# Minibinder variants against a Synechococcales nucleotidyltransferase domain-containing protein

Target sequence: MTPVTTPNAASDPAAIGEAELRAMAAAIRAEIPDAEVRLFGSRARGEARPDSDVDLLITAPDAWLAQQDRFALLGRLWRRLAHHLVPVDLLLYSRSQVEERSGWRDHVITRACREGQLLDGQP

Starting binder: PDEELTRRVRAVVADPGLDPNQVWDAAAEAVGDYGAQPPQSEETLGLVYRLWGEVYRRAAAIARAAQ

A model of the two together, with the target as the first chain:
Amino acid sequence: MTPVTTPNAASDPAAIGEAELRAMAAAIRAEIPDAEVRLFGSRARGEARPDSDVDLLITAPDAWLAQQDRFALLGRLWRRLAHHLVPVDLLLYSRSQVEERSGWRDHVITRACREGQLLDGQP
Amino acid sequence: PDEELTRRVRAVVADPGLDPNQVWDAAAEAVGDYGAQPPQSEETLGLVYRLWGEVYRRAAAIARAAQ
């Protein structure tokens, strides 16, 4: 008998479905051209609790991000995502910053790159 | 400095008289152009991520209470 994983994750009020995660990524890309959005943390590891944050690493193009007030940009992103009913944590870095830090020991970016899932439609 | 930014943002989070839009607007003013002064240390970046998370949760809590 094939175990039927009833869509428990999809019907669980605390479980964020792929469609909602993709909607978050789409909203971020509306603010940041060519952004990569990567889910990481407990949800990416399959260890999330109902109250777990959605941890997102946003990688923006270097030249574009260099022209931004990144703290103000973060505020706009968080505000845009406020209608989702789950806590969201955002990290925003440039492509060069991610590449540099992905080789560091025990950095949040290192962990995000190692365990994370890209949400921009790539495998 | 970082302590001043923290104090200003957390004063917004603690203000009992704001609706969610006012929370976001006041937080944006508290942050001001602080992030326009690169480069920022990893510690400061982590602080800013935490502070915006606090603002988000406060605005959400106010919105839920108004239902």

All structures and outcomes here are computed predictions, and none has been tested by experiment.

## The face against target residues F71 to A82

Trial 1 makes W24→F and W52→M in the starting binder, the current lead. Binder W24 rests on target W78, R79 and A82, while binder W52 covers target L74, G75 and W78 and hydrogen-bonds to the F71 backbone. Relative to the current lead, the pair greatly weakens the predicted association. No reliable pose emerges, and the two changes cannot be judged separately.

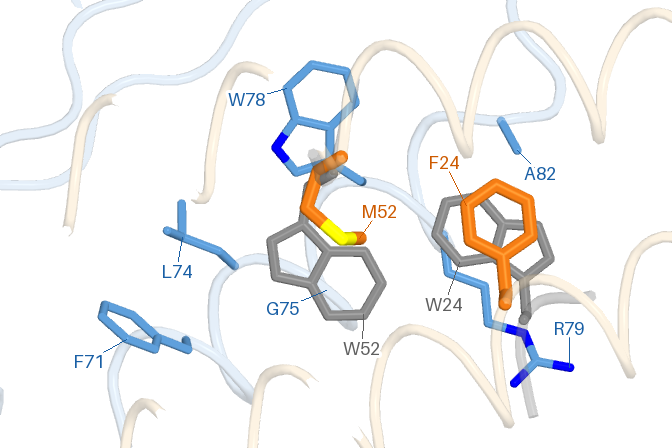
W24→F and W52→M, laid onto the earlier design's pose near target F71, W78 and R79, with old side chains gray, new ones orange and target residues blue. In every panel, a dashed line is a polar contact in that particular model; only those that persist from model to model count as bonds in the text.

Trial 2 combines D25→W with W52→L. Binder D25 forms a salt bridge with target R79, and W52 lies against target L74, G75 and W78. The effect on modelled binding is a large reduction. The binder's placement becomes uncertain, and losing either the charge or the indole ring could be responsible.

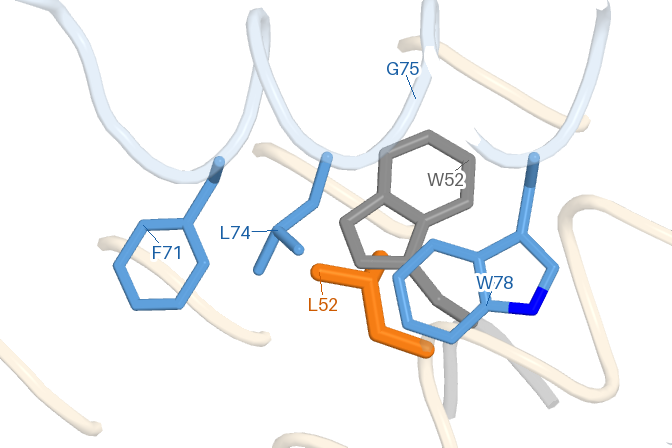
W52→L beside target F71, L74, G75 and W78.

Trial 3 makes W24→Y alone, changing the ring that meets target W78, R79 and A82. With the current lead as the baseline, this sharply lowers predicted affinity. There is no dependable pose to inspect, but an aromatic ring as such is apparently not enough. The breadth of tryptophan may matter.

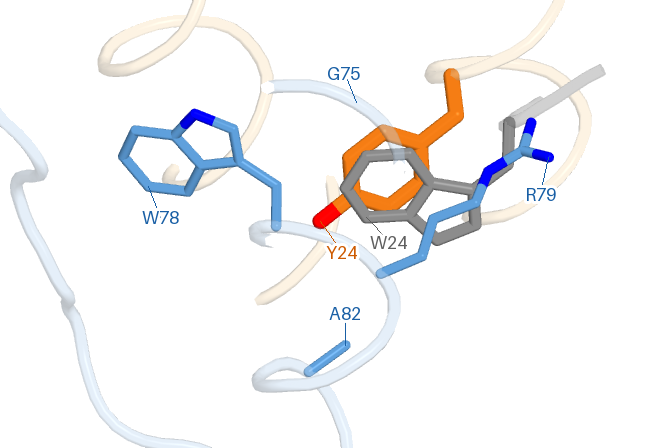
W24→Y with target G75, W78, R79 and A82.

Trial 4 makes G53→W and R57→Y in the binder's third helix. G53 only grazes target W78, and R57 has no lasting partner. The changes leave the computed association about the same and are not kept. W53 now leans on target W78, while Y57 stays unengaged, so an added contact need not bring a gain.

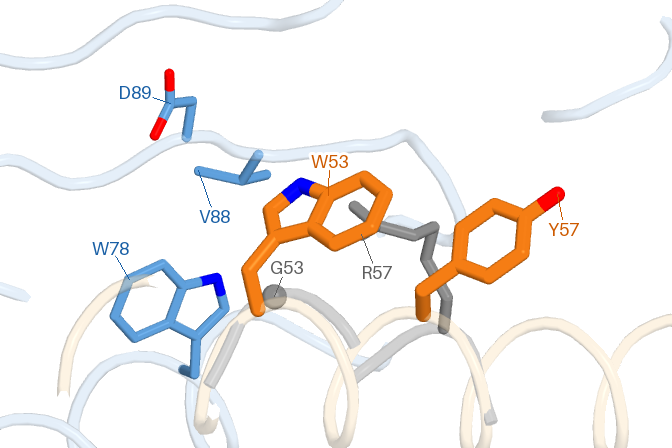
G53→W and R57→Y near target W78, V88 and D89.

Trial 5 makes W52→T, replacing the indole that bonds to the target F71 backbone. Judged against the current lead, the effect on predicted binding is a steep drop. T52 touches target F71 and L74 but loses G75, W78 and the hydrogen bond, and binder Y34, Q40 and V48 all lose target F71. The large ring probably helps seat the surrounding interface as well as filling its own site.

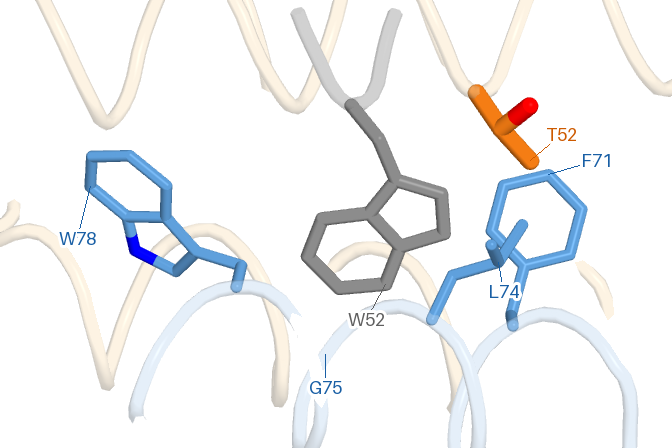
W52→T among target F71, L74, G75 and W78.

Trial 6 makes D25→Q, putting a neutral amide in place of the carboxylate paired with target R79. This lowers expected affinity far below the baseline and leaves no trustworthy pose. As the only change, it suggests that the short, negative side chain is important opposite this arginine.

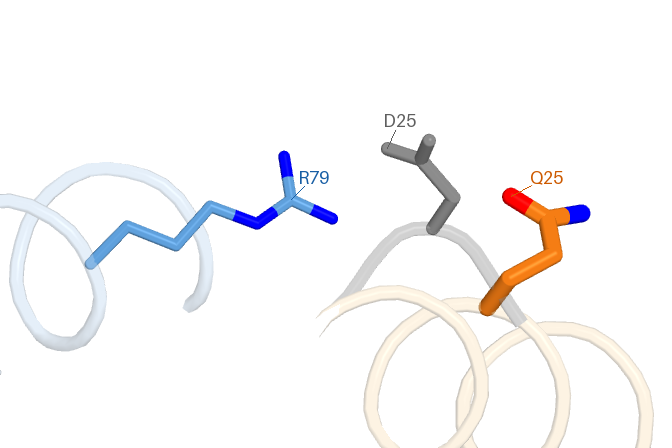
D25→Q opposite target R79.

## The binder's third helix and the neighbouring R79 site on the target

Trial 7 makes A60→V toward the end of the third helix, where alanine has no consistent contact with the target. Relative to the current lead, it strengthens the predicted association, and V60 is carried forward. The valine reaches target A82 and L85. Binder Y56 also gains contact with target L81 and V88, plus a hydrogen bond to the L81 backbone. A small branched side chain seems to fill a hydrophobic gap and settle the tyrosine one turn away.

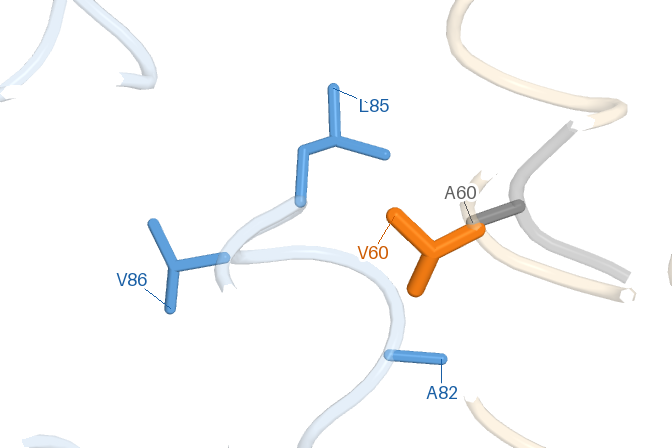
A60→V near target A82, L85 and V86.

Trial 8 makes W52→F, placing a smaller ring where tryptophan spans target L74, G75 and W78. The effect on computed binding is a large reduction. Like threonine, F52 touches only target F71 and L74, and a new salt bridge from binder R57 to target D53 does not compensate. Phenylalanine lacks both the reach of the indole and its hydrogen-bonding NH, which likely explains the loss.

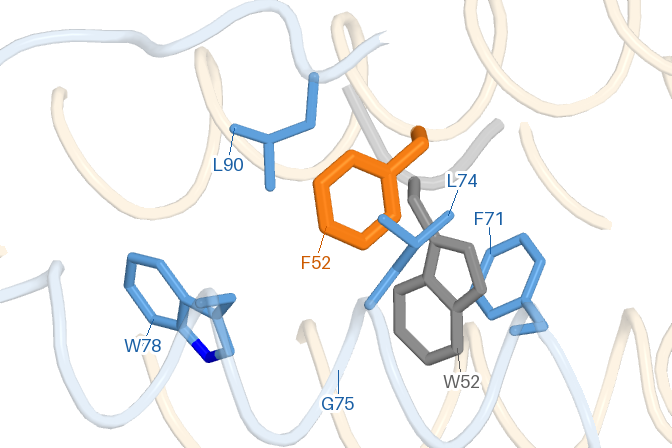
W52→F with target F71, L74, G75, W78 and L90.

Trial 9 makes N21→H and D25→T in the second helix. Both old residues hold target R79, N21 by a hydrogen bond and D25 by a salt bridge. Against the current lead, the pair greatly lowers predicted affinity. Neither replacement keeps a stable contact, which points to the release of R79 as the cause, though the share of each change is unknown.

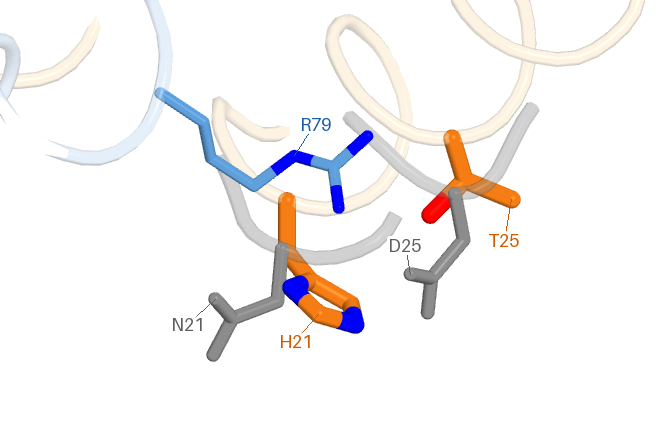
N21→H and D25→T around target R79.

Trial 10 pairs N21→S with W52→K, replacing the binder's hydrogen-bond partners for target R79 and the F71 backbone. The changes severely weaken the modelled association, and the complex has no well-defined arrangement. A charged lysine probably suits this largely nonpolar site poorly, although the serine may contribute.

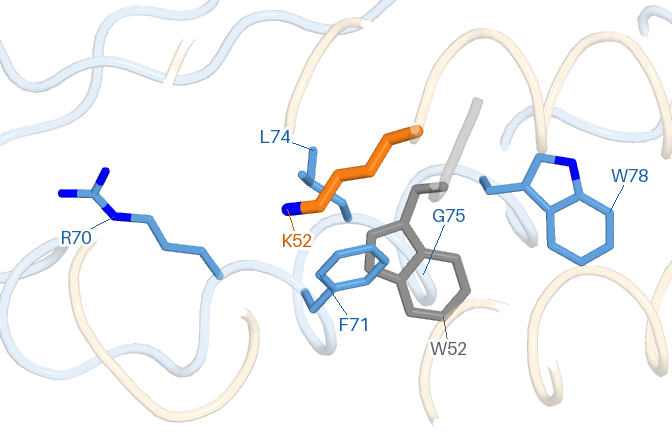
W52→K beside target R70, F71, L74, G75 and W78.

## The patches around target F71 and L85

Trial 11 makes D25→T and V48→E. Binder D25 pairs with target R79, and V48 sits against target F71. The effect on predicted binding is a reduction. T25 again finds no partner, while E48 keeps target F71 and forms a salt bridge with R70. Binder Q40 and T44 slip off F71. The new charge pair apparently cannot repay what is lost elsewhere.

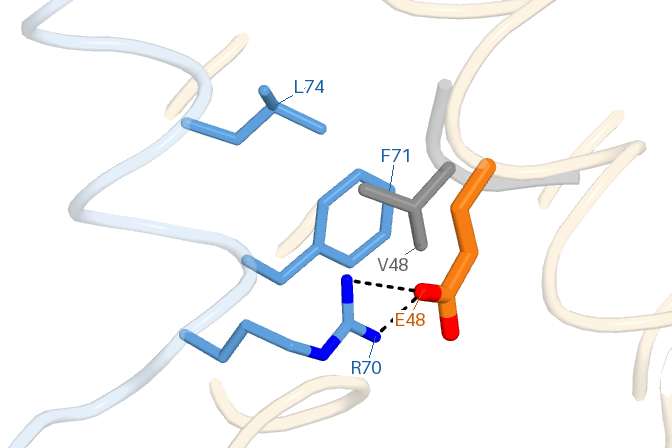
V48→E with target R70, F71 and L74.

Trial 12 makes P38→V in the loop before the third helix and A63→M near that helix's end. P38 has no regular contact, and A63 just brushes target L85. Together they raise predicted affinity above the baseline, and both join the current lead. V38 meets target F71, and M63 lies across target A82, H83 and L85. Binder Q40 gains hydrogen bonds to target D69 and the R70 backbone, while binder Y49 lets go of target L74 and L92. Wider hydrophobic coverage at both ends of the interface is a plausible reason, but neither change is tested alone.

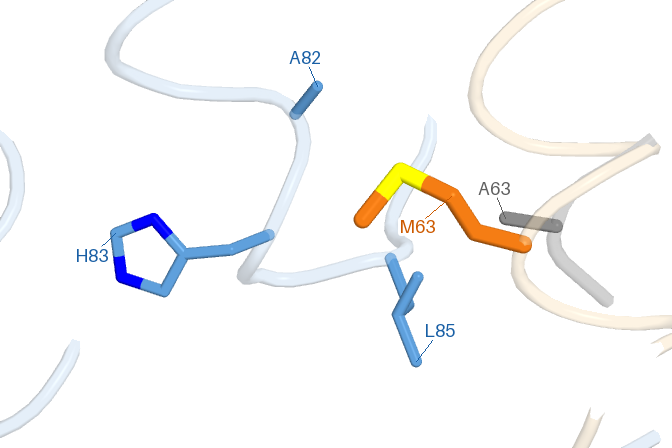
A63→M near target A82, H83 and L85.

Trial 13 makes W24→K, where the tryptophan now contacts target W78 and R79. Relative to the current lead, this greatly weakens the computed association. K24 touches target W78 and A82 but not R79, and binder N21 loses its hydrogen bond to that arginine. Loss of the broad ring fits the earlier tyrosine result, and a positive charge near R79 may add to the cost.

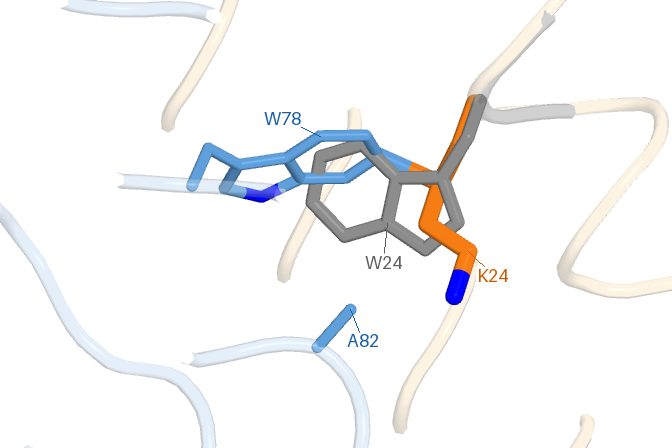
W24→K with target W78 and A82, the old binder laid onto the new pose.

Trial 14 makes V60→F, enlarging the residue that touches target A82 and L85. The effect on expected binding is a reduction. F60 keeps target L85 but trades A82 for V86 and P87. Binder Y56 loses its hold on target L81, and binder M63 loses target H83. The ring seems to displace its neighbours, so this site may want more bulk than alanine but less than phenylalanine.

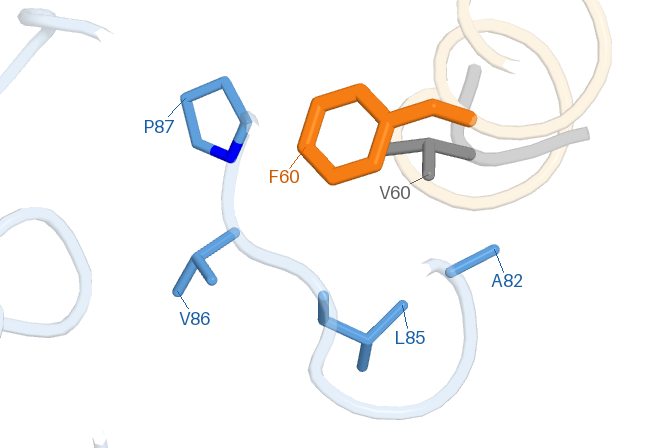
V60→F beside target A82, L85, V86 and P87.

## The target's D89 strand and R79

Trial 15 makes W24→H and Y49→Q. Binder W24 lies on target W78 and R79. Binder Y49 touches target W78, L90 and L91 and hydrogen-bonds to D89 and the L90 backbone. The pair lowers predicted affinity far below that of the current lead. H24 hydrogen-bonds to target R79 but loses W78, while Q49 contacts target L74 and L91 and the L90 and L92 backbones. Earlier results make the loss of W24 a likely cause, without clearing the glutamine.

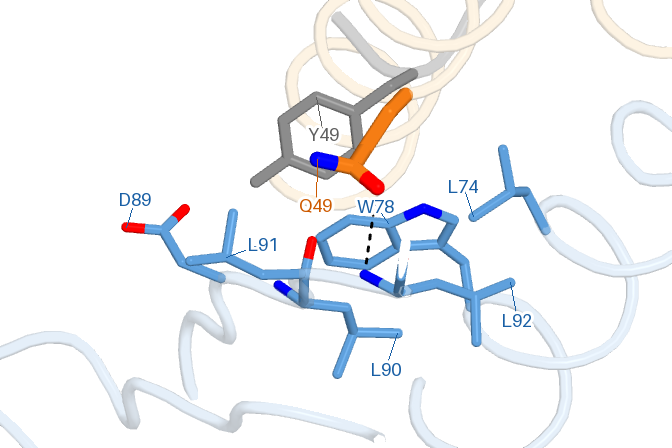
Y49→Q with target L74, W78 and D89 through L92.

Trial 16 makes N21→E at the position that hydrogen-bonds to target R79. It does not appreciably alter the predicted association, and N21 stays. E21 forms a salt bridge with R79, while the one between binder E42 and target R101 disappears. These may cancel, or another acid may add little when binder D25 already pairs with the arginine.

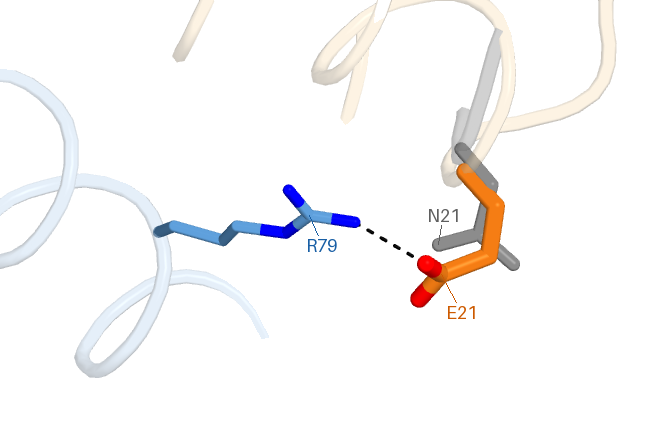
N21→E opposite target R79.

Trial 17 makes Y49→L, replacing the tyrosine that bonds to target D89 and the L90 backbone. The effect on modelled binding is roughly neutral, and the change is not kept. L49 gives up the strand and touches target L74 and W78. Nonpolar packing seems able to stand in for the tyrosine's polar contacts.

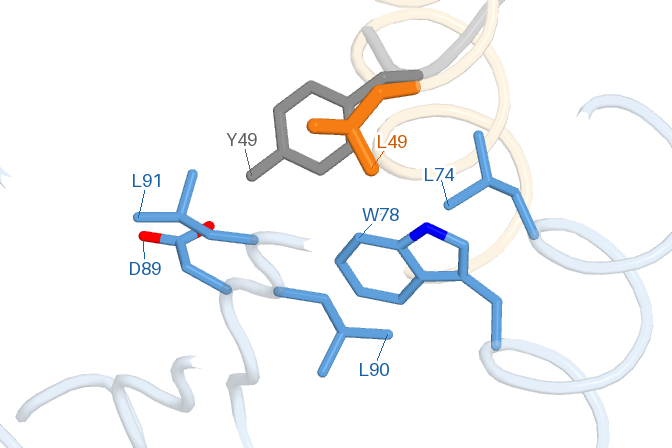
Y49→L near target L74, W78, D89, L90 and L91.

Trial 18 makes N21→Q and Y49→R, replacing hydrogen-bond partners of target R79 and D89 respectively. With the current lead as the baseline, the pair raises predicted affinity, and both changes are kept. Q21 scarcely reaches R79. R49 forms a salt bridge with target D89, bonds to the L90 backbone and lies along L74 and L91. Arginine's long stem and charged tip appear to suit this mixed surface. The contacts suggest it drives the gain, but no variant separates it from Q21.

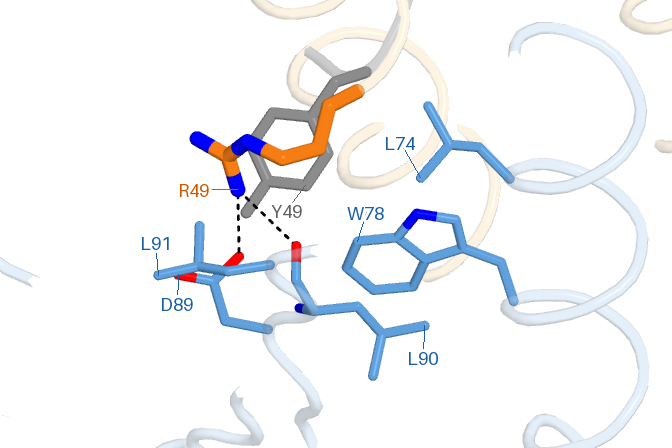
Y49→R among target L74, W78, D89, L90 and L91.

## The whole interface

The best design in the series carries N21→Q, P38→V, Y49→R, A60→V and A63→M. It is predicted to bind far better than the starting binder, and its interface is modelled with confidence.

Final binder: PDEELTRRVRAVVADPGLDPQQVWDAAAEAVGDYGAQVPQSEETLGLVRRLWGEVYRRAVAIMRAAQ

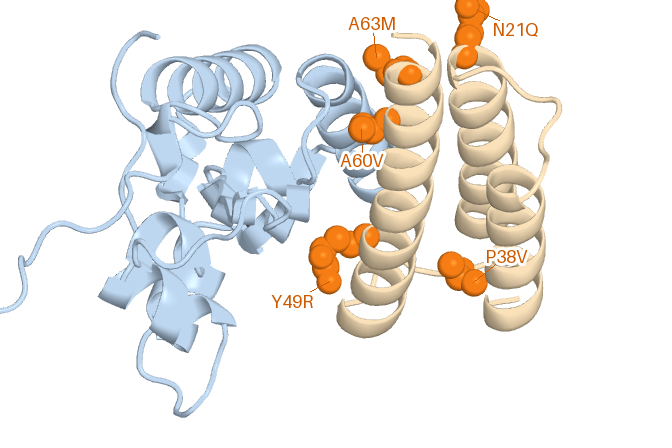
The final complex, with the target pale blue, the binder pale orange and side chains that differ from the start as orange spheres.

The predictions favor a binder that holds the target helix from F71 to A82 with tryptophans at positions 24 and 52 and an aspartate at 25 facing target R79. Every variant that replaces one of these fares worse, even with another aromatic ring in place of tryptophan or an amide in place of the acid.

Around that core, they favor hydrophobic coverage at both ends. Binder V31, Y34, V38 and V48 gather around target F71, while binder Y56, V60 and M63 cover the region around target A82 and L85. Position 49 tolerates tyrosine or leucine, and in the best design it offers an arginine to target D89. Position 21 appears more flexible, accepting glutamate or, alongside R49, glutamine.

The predictions argue against shrinking either tryptophan, placing lysine at those sites, removing the charge at 25 or crowding position 60 with a large ring. Adding aromatic bulk at 53 and 57 together brings no computed benefit.